User: What is the starting design, and how does it sit on its target? The binder is a nanobody, and the target is an MBL fold metallo-hydrolase from Spirochaetota.

Target sequence: MLARPGAGCYNRPMIQSLSVGPIGANTYIVDQTDGPLLVFDPGAEANRILPLILTAIKRGHQDSVLLVCTHGHLDHTGGLPELTASLRDHGIKHQICVHADDVAYFGAESVRTNQRLFDSIQASAFFDRLQAVIPAPDLLLQHDSLLPGTDVRVLHTPGHSPGSCCFLIEHGRTLISGDTLFKGGRGRTDSFDASEDSLLRSIRERLCNLPESTRVLPGHGGETTIGKERRHYL

Starting nanobody: QVQLQESGGGLVQPGGSLRLSCAASGFDFSSYVMRWYRQAPGEEREFVAFIFWSGDIINYADSVKGRFTISRDNGKNTLYLQMNSLKPEDTAVYFCVADPMPMPASWGQGTQVTVSS

The two are predicted to dock like this:
Amino acid sequence: MLARPGAGCYNRPMIQSLSVGPIGANTYIVDQTDGPLLVFDPGAEANRILPLILTAIKRGHQDSVLLVCTHGHLDHTGGLPELTASLRDHGIKHQICVHADDVAYFGAESVRTNQRLFDSIQASAFFDRLQAVIPAPDLLLQHDSLLPGTDVRVLHTPGHSPGSCCFLIEHGRTLISGDTLFKGGRGRTDSFDASEDSLLRSIRERLCNLPESTRVLPGHGGETTIGKERRHYL
Amino acid sequence: QVQLQESGGGLVQPGGSLRLSCAASGFDFSSYVMRWYRQAPGEEREFVAFIFWSGDIINYADSVKGRFTISRDNGKNTLYLQMNSLKPEDTAVYFCVADPMPMPASWGQGTQVTVSS
Repeated sequence: MLARPGAGCYNRPMIQSLSVGPIGANTYIVDQTDGPLLVFDPGAEANRILPLILTAIKRGHQDSVLLVCTHGHLDHTGGLPELTASLRDHGIKHQICVHADDVAYFGAESVRTNQRLFDSIQASAFFDRLQAVIPAPDLLLQHDSLLPGTDVRVLHTPGHSPGSCCFLIEHGRTLISGDTLFKGGRGRTDSFDASEDSLLRSIRERLCNLPESTRVLPGHGGETTIGKERRHYL
Repeated sequence: QVQLQESGGGLVQPGGSLRLSCAASGFDFSSYVMRWYRQAPGEEREFVAFIFWSGDIINYADSVKGRFTISRDNGKNTLYLQMNSLKPEDTAVYFCVADPMPMPASWGQGTQVTVSS
């Protein structure tokens, strides 16, 4: 027996999750065999996220981190200012990734765009307590492309936001769904830039055709599978 | 399933007060944002108030600020709206709304408030 457990003989990705921030957004840290460490939706509490990143890099020897946003809403991006500063202080290369259609949630426009979001759902007092300037993205994602240095496929699934994406990890066995698909539900579509018709098309056309056993790791709440959820959309 | 039952509506004279209640069941009340909306005859539904699950983040429509107070009791799974200094313009059906934030909200059946001489 020459292969170490998990070394090249089997799928070795370790997926760690934590629920962060006042809305309970799920951050996923995905340690793939090759390529950068993936961190999906670092929404808050960088002090809890950073130790997991450091431990994963020590074990996996990754040279860099992709900070991948499923969409631009503040509860999924709010940890970026502190987390990117901490990664810089540790000398860790990193890039922020989001779909081009959500770029207005980042950079100089981030405060205004997020304020407009929370105003449109009558939650401006919540925004007033949590607002932050979100760093500009380094990479703009496209539908059906791969995350750099990985085999992770990007699915553009607009509706909850214009730039919402899902991600196929673990060689297509697991879907990081953001706020497009949840256990027992789907993302809200009553904000200024949302569209229910787009969301339903995205789910039906891009998610429901995935294998029934595909594990779904959503932006909020517990995991599910495509098989459990698709019957509500067929 | 989310169940919301409003109560406490009725007829009141201008300047009077009412306290609305919303009994909630079928979900984890303490993890939901709760809201009040209202709808006058022939009008669209109008936002009234928002309260976060912690009770410390609150939002009001400009038309009710200073007169209405939203509150919640997570131990009793109950949402409240204290309405003071009522005006005829406050006449509407008032709806309790349970909002999980990332998913679509659920609505109660509503309770009628009538402010009239």

Expert: Every structure and outcome here comes from a prediction model, and none is a laboratory measurement. Residues are numbered sequentially along each chain, not by an antibody scheme.

The nanobody's CDR2 lies against the target's loop residues Pro22 and Ile23 and a helical stretch from Ile121 to Arg129. Its CDR3 reaches the target's loops around Phe182, Arg188 and His220, with binder Asp99 forming a salt bridge to Arg188. Each step is compared with the template, meaning the best design so far.

User: What does the swap D56G do?

Expert: It is predicted to diminish binding sharply. Binder Asp56, in CDR2, forms a salt bridge with target Arg129. Glycine has no side chain to offer, and the model no longer places the nanobody with confidence. That charge pair may help anchor the loop.

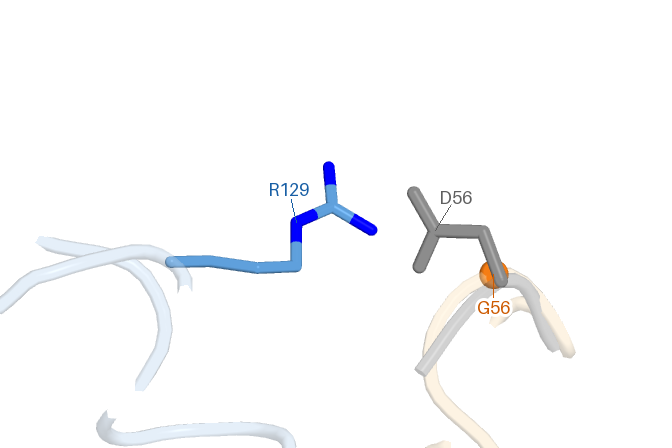
D56G is shown beside target Arg129, with the old side chain in gray, the new one in orange and target residues in blue. The close-ups each come from a single predicted structure, whose polar contacts are dashed; some don't hold up in repeat predictions, and the text doesn't count them.

User: And R35F together with M101Y?

Expert: The pair ranks far lower. In the template, CDR1's Arg35 hydrogen-bonds to the backbone of target Ile121 and Gln122, while CDR3's Met101 rests against target Ile23 and bonds through its backbone to Arg188. Phenylalanine cannot donate those side-chain bonds, and tyrosine is bulkier and stiffer than methionine. No reliable pose emerges, and either swap could be responsible.

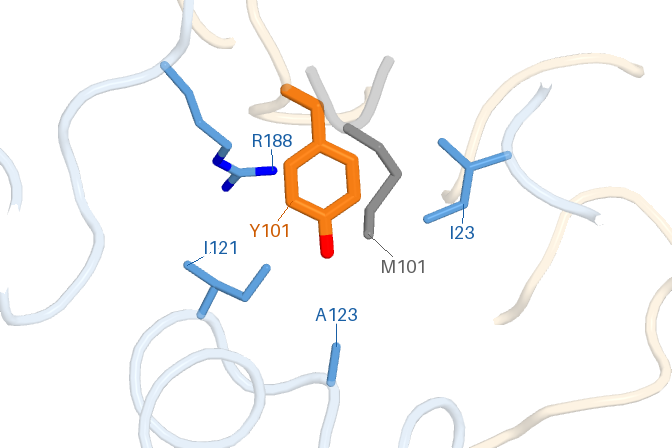
M101Y, laid onto the earlier design's pose, is shown with target Ile23, Ile121, Ala123 and Arg188.

User: How does F50W fare?

Expert: It ranks lower. Binder Phe50, in CDR2, sits against the small target residue Ala123. Tryptophan's larger ring may not fit there, though the variant's placement is too uncertain to show a clash.

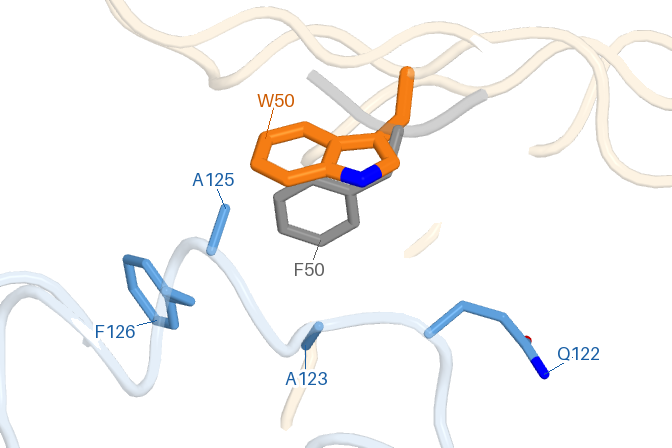
F50W is shown among target Gln122, Ala123, Ala125 and Phe126.

User: What about D56Y with I57Y?

Expert: Predicted binding falls steeply. The Arg129 salt bridge is given up, along with binder Ile57, which nestles against target Ala125, Phe126 and Arg129. The model settles on no dependable arrangement. Since changing Asp56 alone is already costly, this says little about tyrosine at 57.

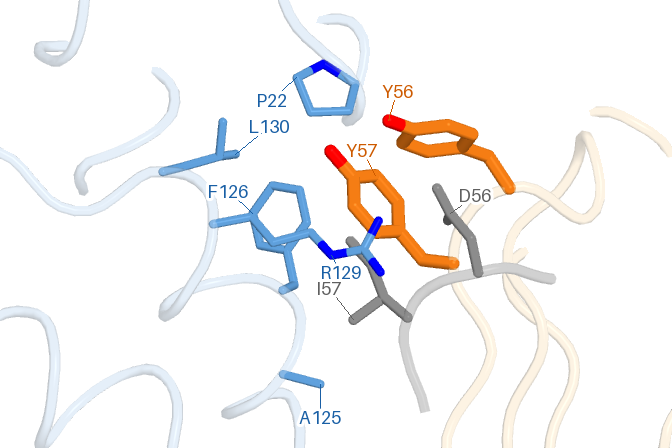
D56Y and I57Y are shown with target Pro22, Ala125, Phe126, Arg129 and Leu130.

User: What happens with M101Q?

Expert: This swap ranks far lower. Glutamine could in principle keep the backbone bond to target Arg188, but it brings a polar amide where methionine meets the greasy Ile23. The pose becomes uncertain, which suggests this spot wants a flexible, nonpolar side chain.

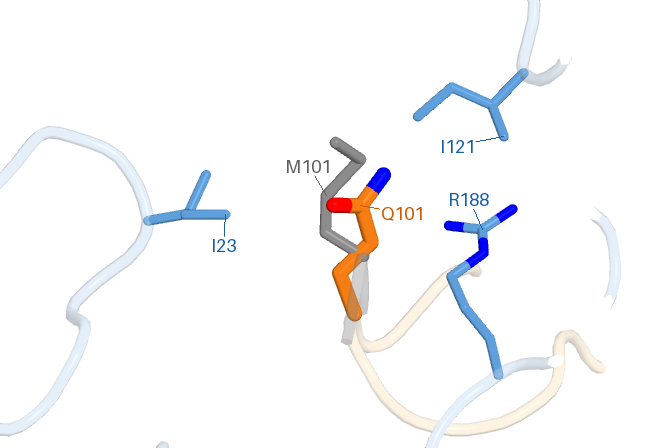
M101Q is shown near target Ile23, Ile121 and Arg188.

User: And R35E?

Expert: It is predicted to diminish binding greatly. Binder Arg35 lies near target Arg188, so reversing its charge might seem to relieve repulsion. But glutamate cannot donate hydrogen bonds to the backbone of Ile121 and Gln122, and it adds negative charge to a region already served by binder Asp99. With no trustworthy pose, the inference is that arginine's bonds outweigh the repulsion.

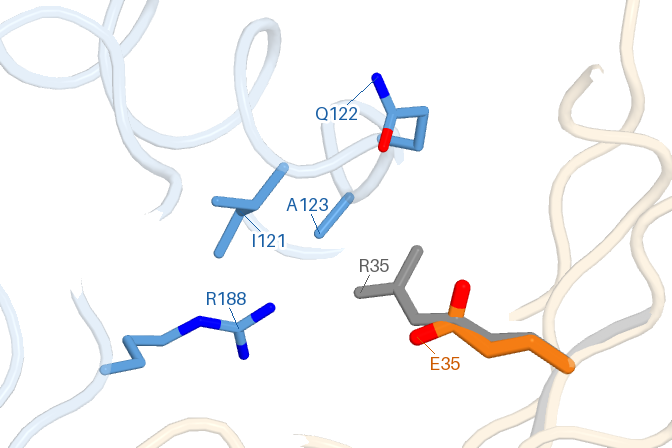
R35E, laid onto the earlier design's pose, is shown with target Ile121, Gln122, Ala123 and Arg188.

User: Where does D56T land?

Expert: Far lower than the template. Threonine is polar but uncharged, so it cannot form a salt bridge with target Arg129, and the binder's position is again unresolved. Polarity alone seems insufficient.

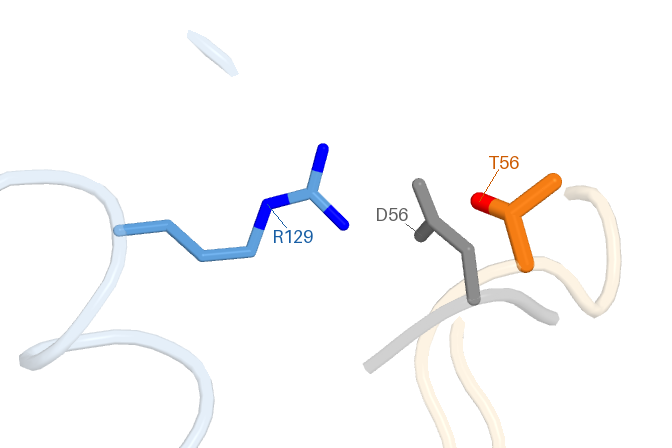
D56T is shown next to target Arg129.

User: What if D56T comes with N59T?

Expert: That also ranks far lower. CDR2's Asn59 touches target Ala125 and hydrogen-bonds to its backbone, which a shorter threonine might not reach. But D56T alone already leaves the pose in doubt, so the effect of N59T cannot be separated.

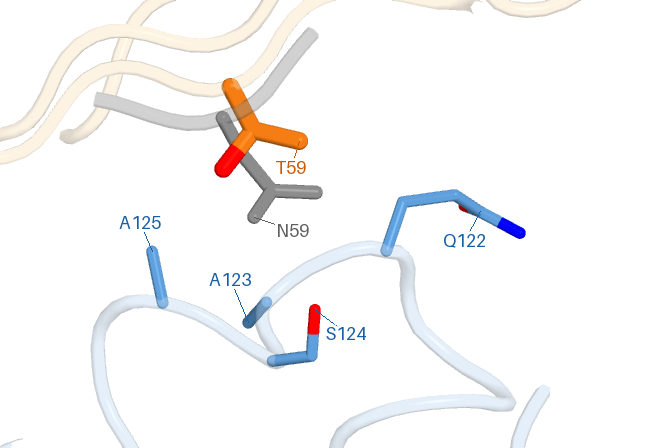
N59T is shown with target Gln122, Ala123, Ser124 and Ala125.

User: What does I58F do?

Expert: It is predicted to diminish binding. Binder Ile58, in CDR2, only grazes target Ala125, and phenylalanine does the same. The contacts don't explain the drop.

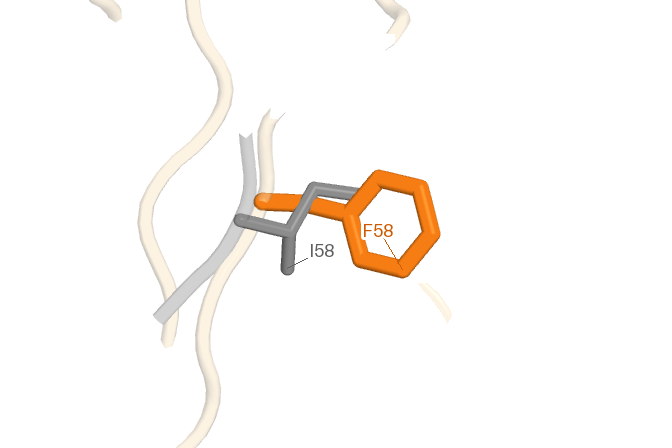
I58F is shown with no target residue close enough to draw.

User: How about D56E?

Expert: It ranks lower, though less severely than the other swaps at 56. Glutamate keeps the negative charge that pairs with target Arg129 but is one carbon longer, and the pose is still uncertain. Both charge and reach probably matter.

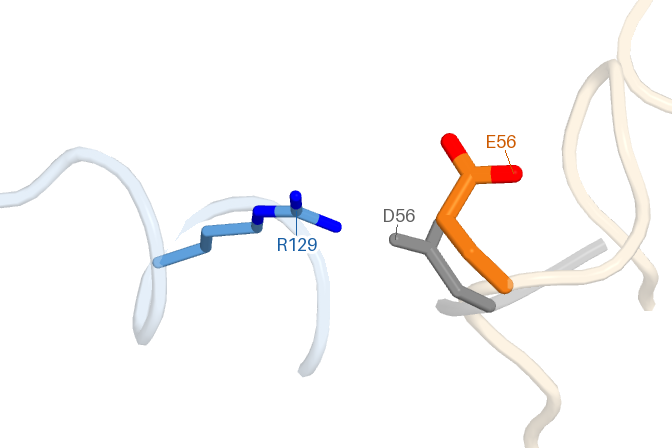
D56E is shown beside target Arg129.

User: What comes of M103R with A105L?

Expert: Together they are predicted to boost binding, and this design becomes the template. In CDR3, Arg103 keeps methionine's contact with target Phe182 and adds a hydrogen bond to the backbone of Lys183. Arginine suits such a spot because its long stem can lie along a ring while its tip donates hydrogen bonds. Leu105 brushes target Arg188 and Asp190, where alanine made no steady contact.

Elsewhere, binder Met101 gains contact with target Phe126 and binder Pro104 with Arg186, while Arg35 loses its bond to the Gln122 backbone. This step cannot divide the credit between the swaps.

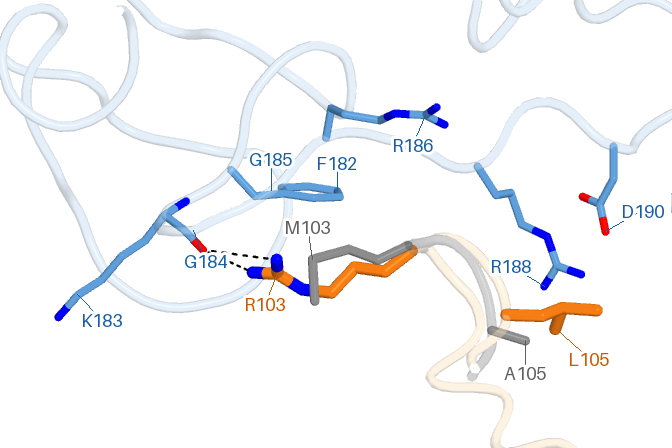
M103R and A105L are shown with target residues including Phe182, Lys183, Arg188 and Asp190.

User: On that template, what does P104G do?

Expert: It ranks lower. CDR3's Pro104 lies along target Arg186, Gly187 and Arg188, whereas glycine only skims Arg188. Binder Arg35 regains its bond to Gln122, but that does not compensate. Proline probably supplies both a fitted surface and stiffness to the loop.

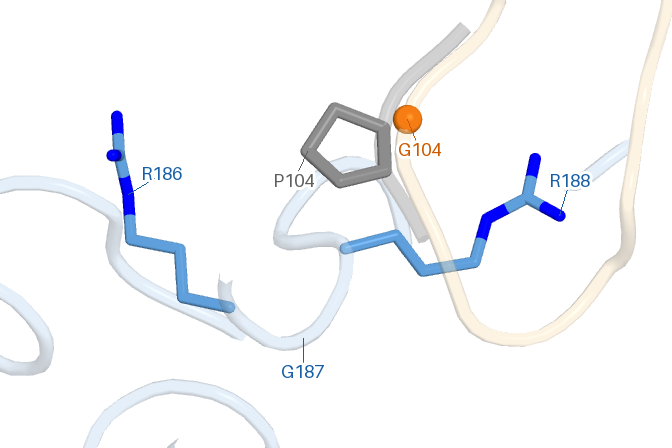
P104G is shown against target Arg186, Gly187 and Arg188.

User: And V33A?

Expert: This one ranks higher and is carried forward into the template. Neither valine nor alanine at this CDR1 position makes steady contact with the target, so the effect looks indirect. Binder Phe52 gains contact with target Pro22, and binder Asn59 bonds to Ser124 and settles against Ala125, although Pro104 loses touch with Arg186. A smaller side chain may let the neighboring CDR2 seat better.

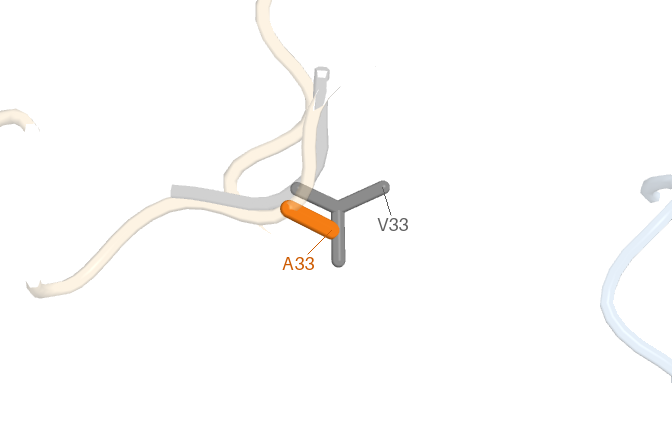
V33A is shown with no target residue near enough to include.

User: How does I58T compare?

Expert: Predicted binding diminishes. Threonine, like isoleucine, has only glancing contact with target Ala125, but binder Phe52 loses its contact with Pro22. As phenylalanine also ranks lower here, Ile58 may support the shape of CDR2.

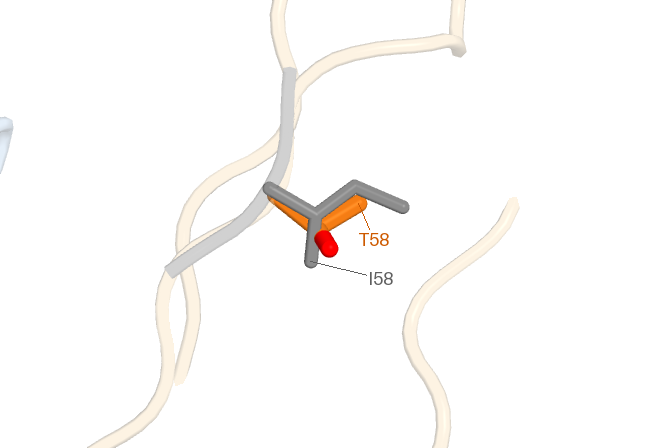
I58T is shown without target residues, as none lies close enough.

User: What about R103L?

Expert: It ranks lower. Leucine still meets target Phe182 and also touches Gly185, but it cannot hydrogen-bond to the Lys183 backbone, and binder Pro104 loses contact with Gly187. With Leu105 unchanged, this suggests that arginine's polar tip contributes in its own right.

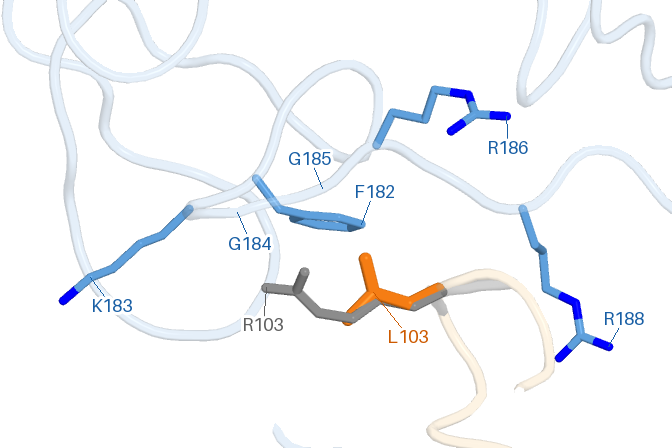
R103L is shown with target residues including Phe182, Lys183 and Gly185.

User: And R35Q with P104V?

Expert: The combination is predicted to diminish binding. Gln35 makes only faint contact with target Ile121 and Gln122, where arginine bonds to their backbone. Val104 merely brushes Arg186, Gly187 and Arg188, while proline fits against the latter two. Binder Tyr37 also loses its hydrogen bond to Gln122, and binder Asn59 its bonds to Ser124 and the Ala125 backbone. The loosening is widespread and cannot be assigned to either swap alone.

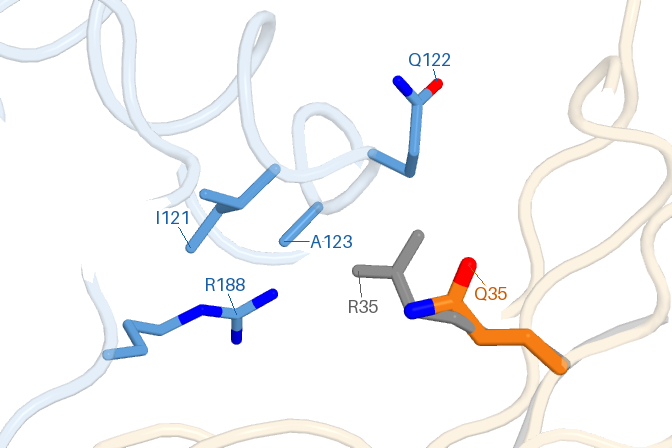
R35Q is shown with target Ile121, Gln122, Ala123 and Arg188.

User: Which design comes out best overall?

Expert: The one carrying V33A, M103R and A105L. It ranks far higher than the start, and its interface is predicted with confidence.

Final nanobody: QVQLQESGGGLVQPGGSLRLSCAASGFDFSSYAMRWYRQAPGEEREFVAFIFWSGDIINYADSVKGRFTISRDNGKNTLYLQMNSLKPEDTAVYFCVADPMPRPLSWGQGTQVTVSS

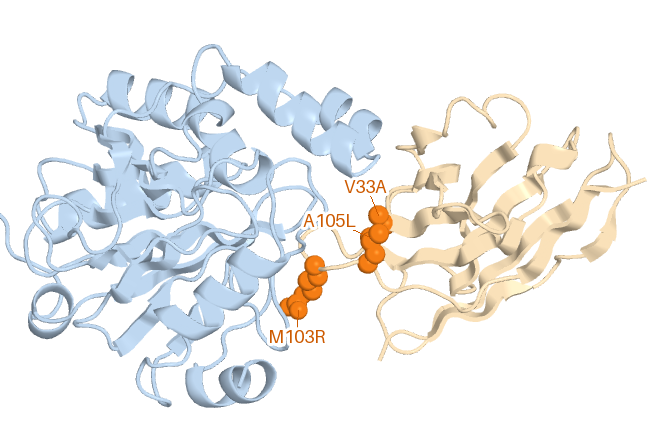
The whole final complex is shown with the target in pale blue, the binder in pale orange and the side chains that differ from the start as orange spheres.

User: So what does this target want from a binder?

Expert: Along the target's helical stretch, the predictions favor a short acid, Asp56, facing Arg129, and a long hydrogen-bond donor, Arg35, reaching the backbone of Ile121 and Gln122. They favor Phe50 over a larger ring at Ala123, and nonpolar Met101 against Ile23 and Phe126. At the target's loops, they favor Arg103 spanning Phe182 and the Lys183 backbone, with rigid Pro104 against Gly187 and Arg188. Just off the interface, a small Ala33 and the original Ile58 are preferred. Leu105 comes along without a test of its own.

Other modelled contacts are retained but never probed singly: binder Tyr37 and Phe47 at Gln122, Phe52 and Trp53 around Pro22, Ile57 and Asn59 along the helix, and Asp99 and Pro102 at Arg188.

The predictions argue against neutralizing or lengthening Asp56, reversing the charge at 35, putting a polar amide at 101, and trading away the donor at 103 or the proline at 104.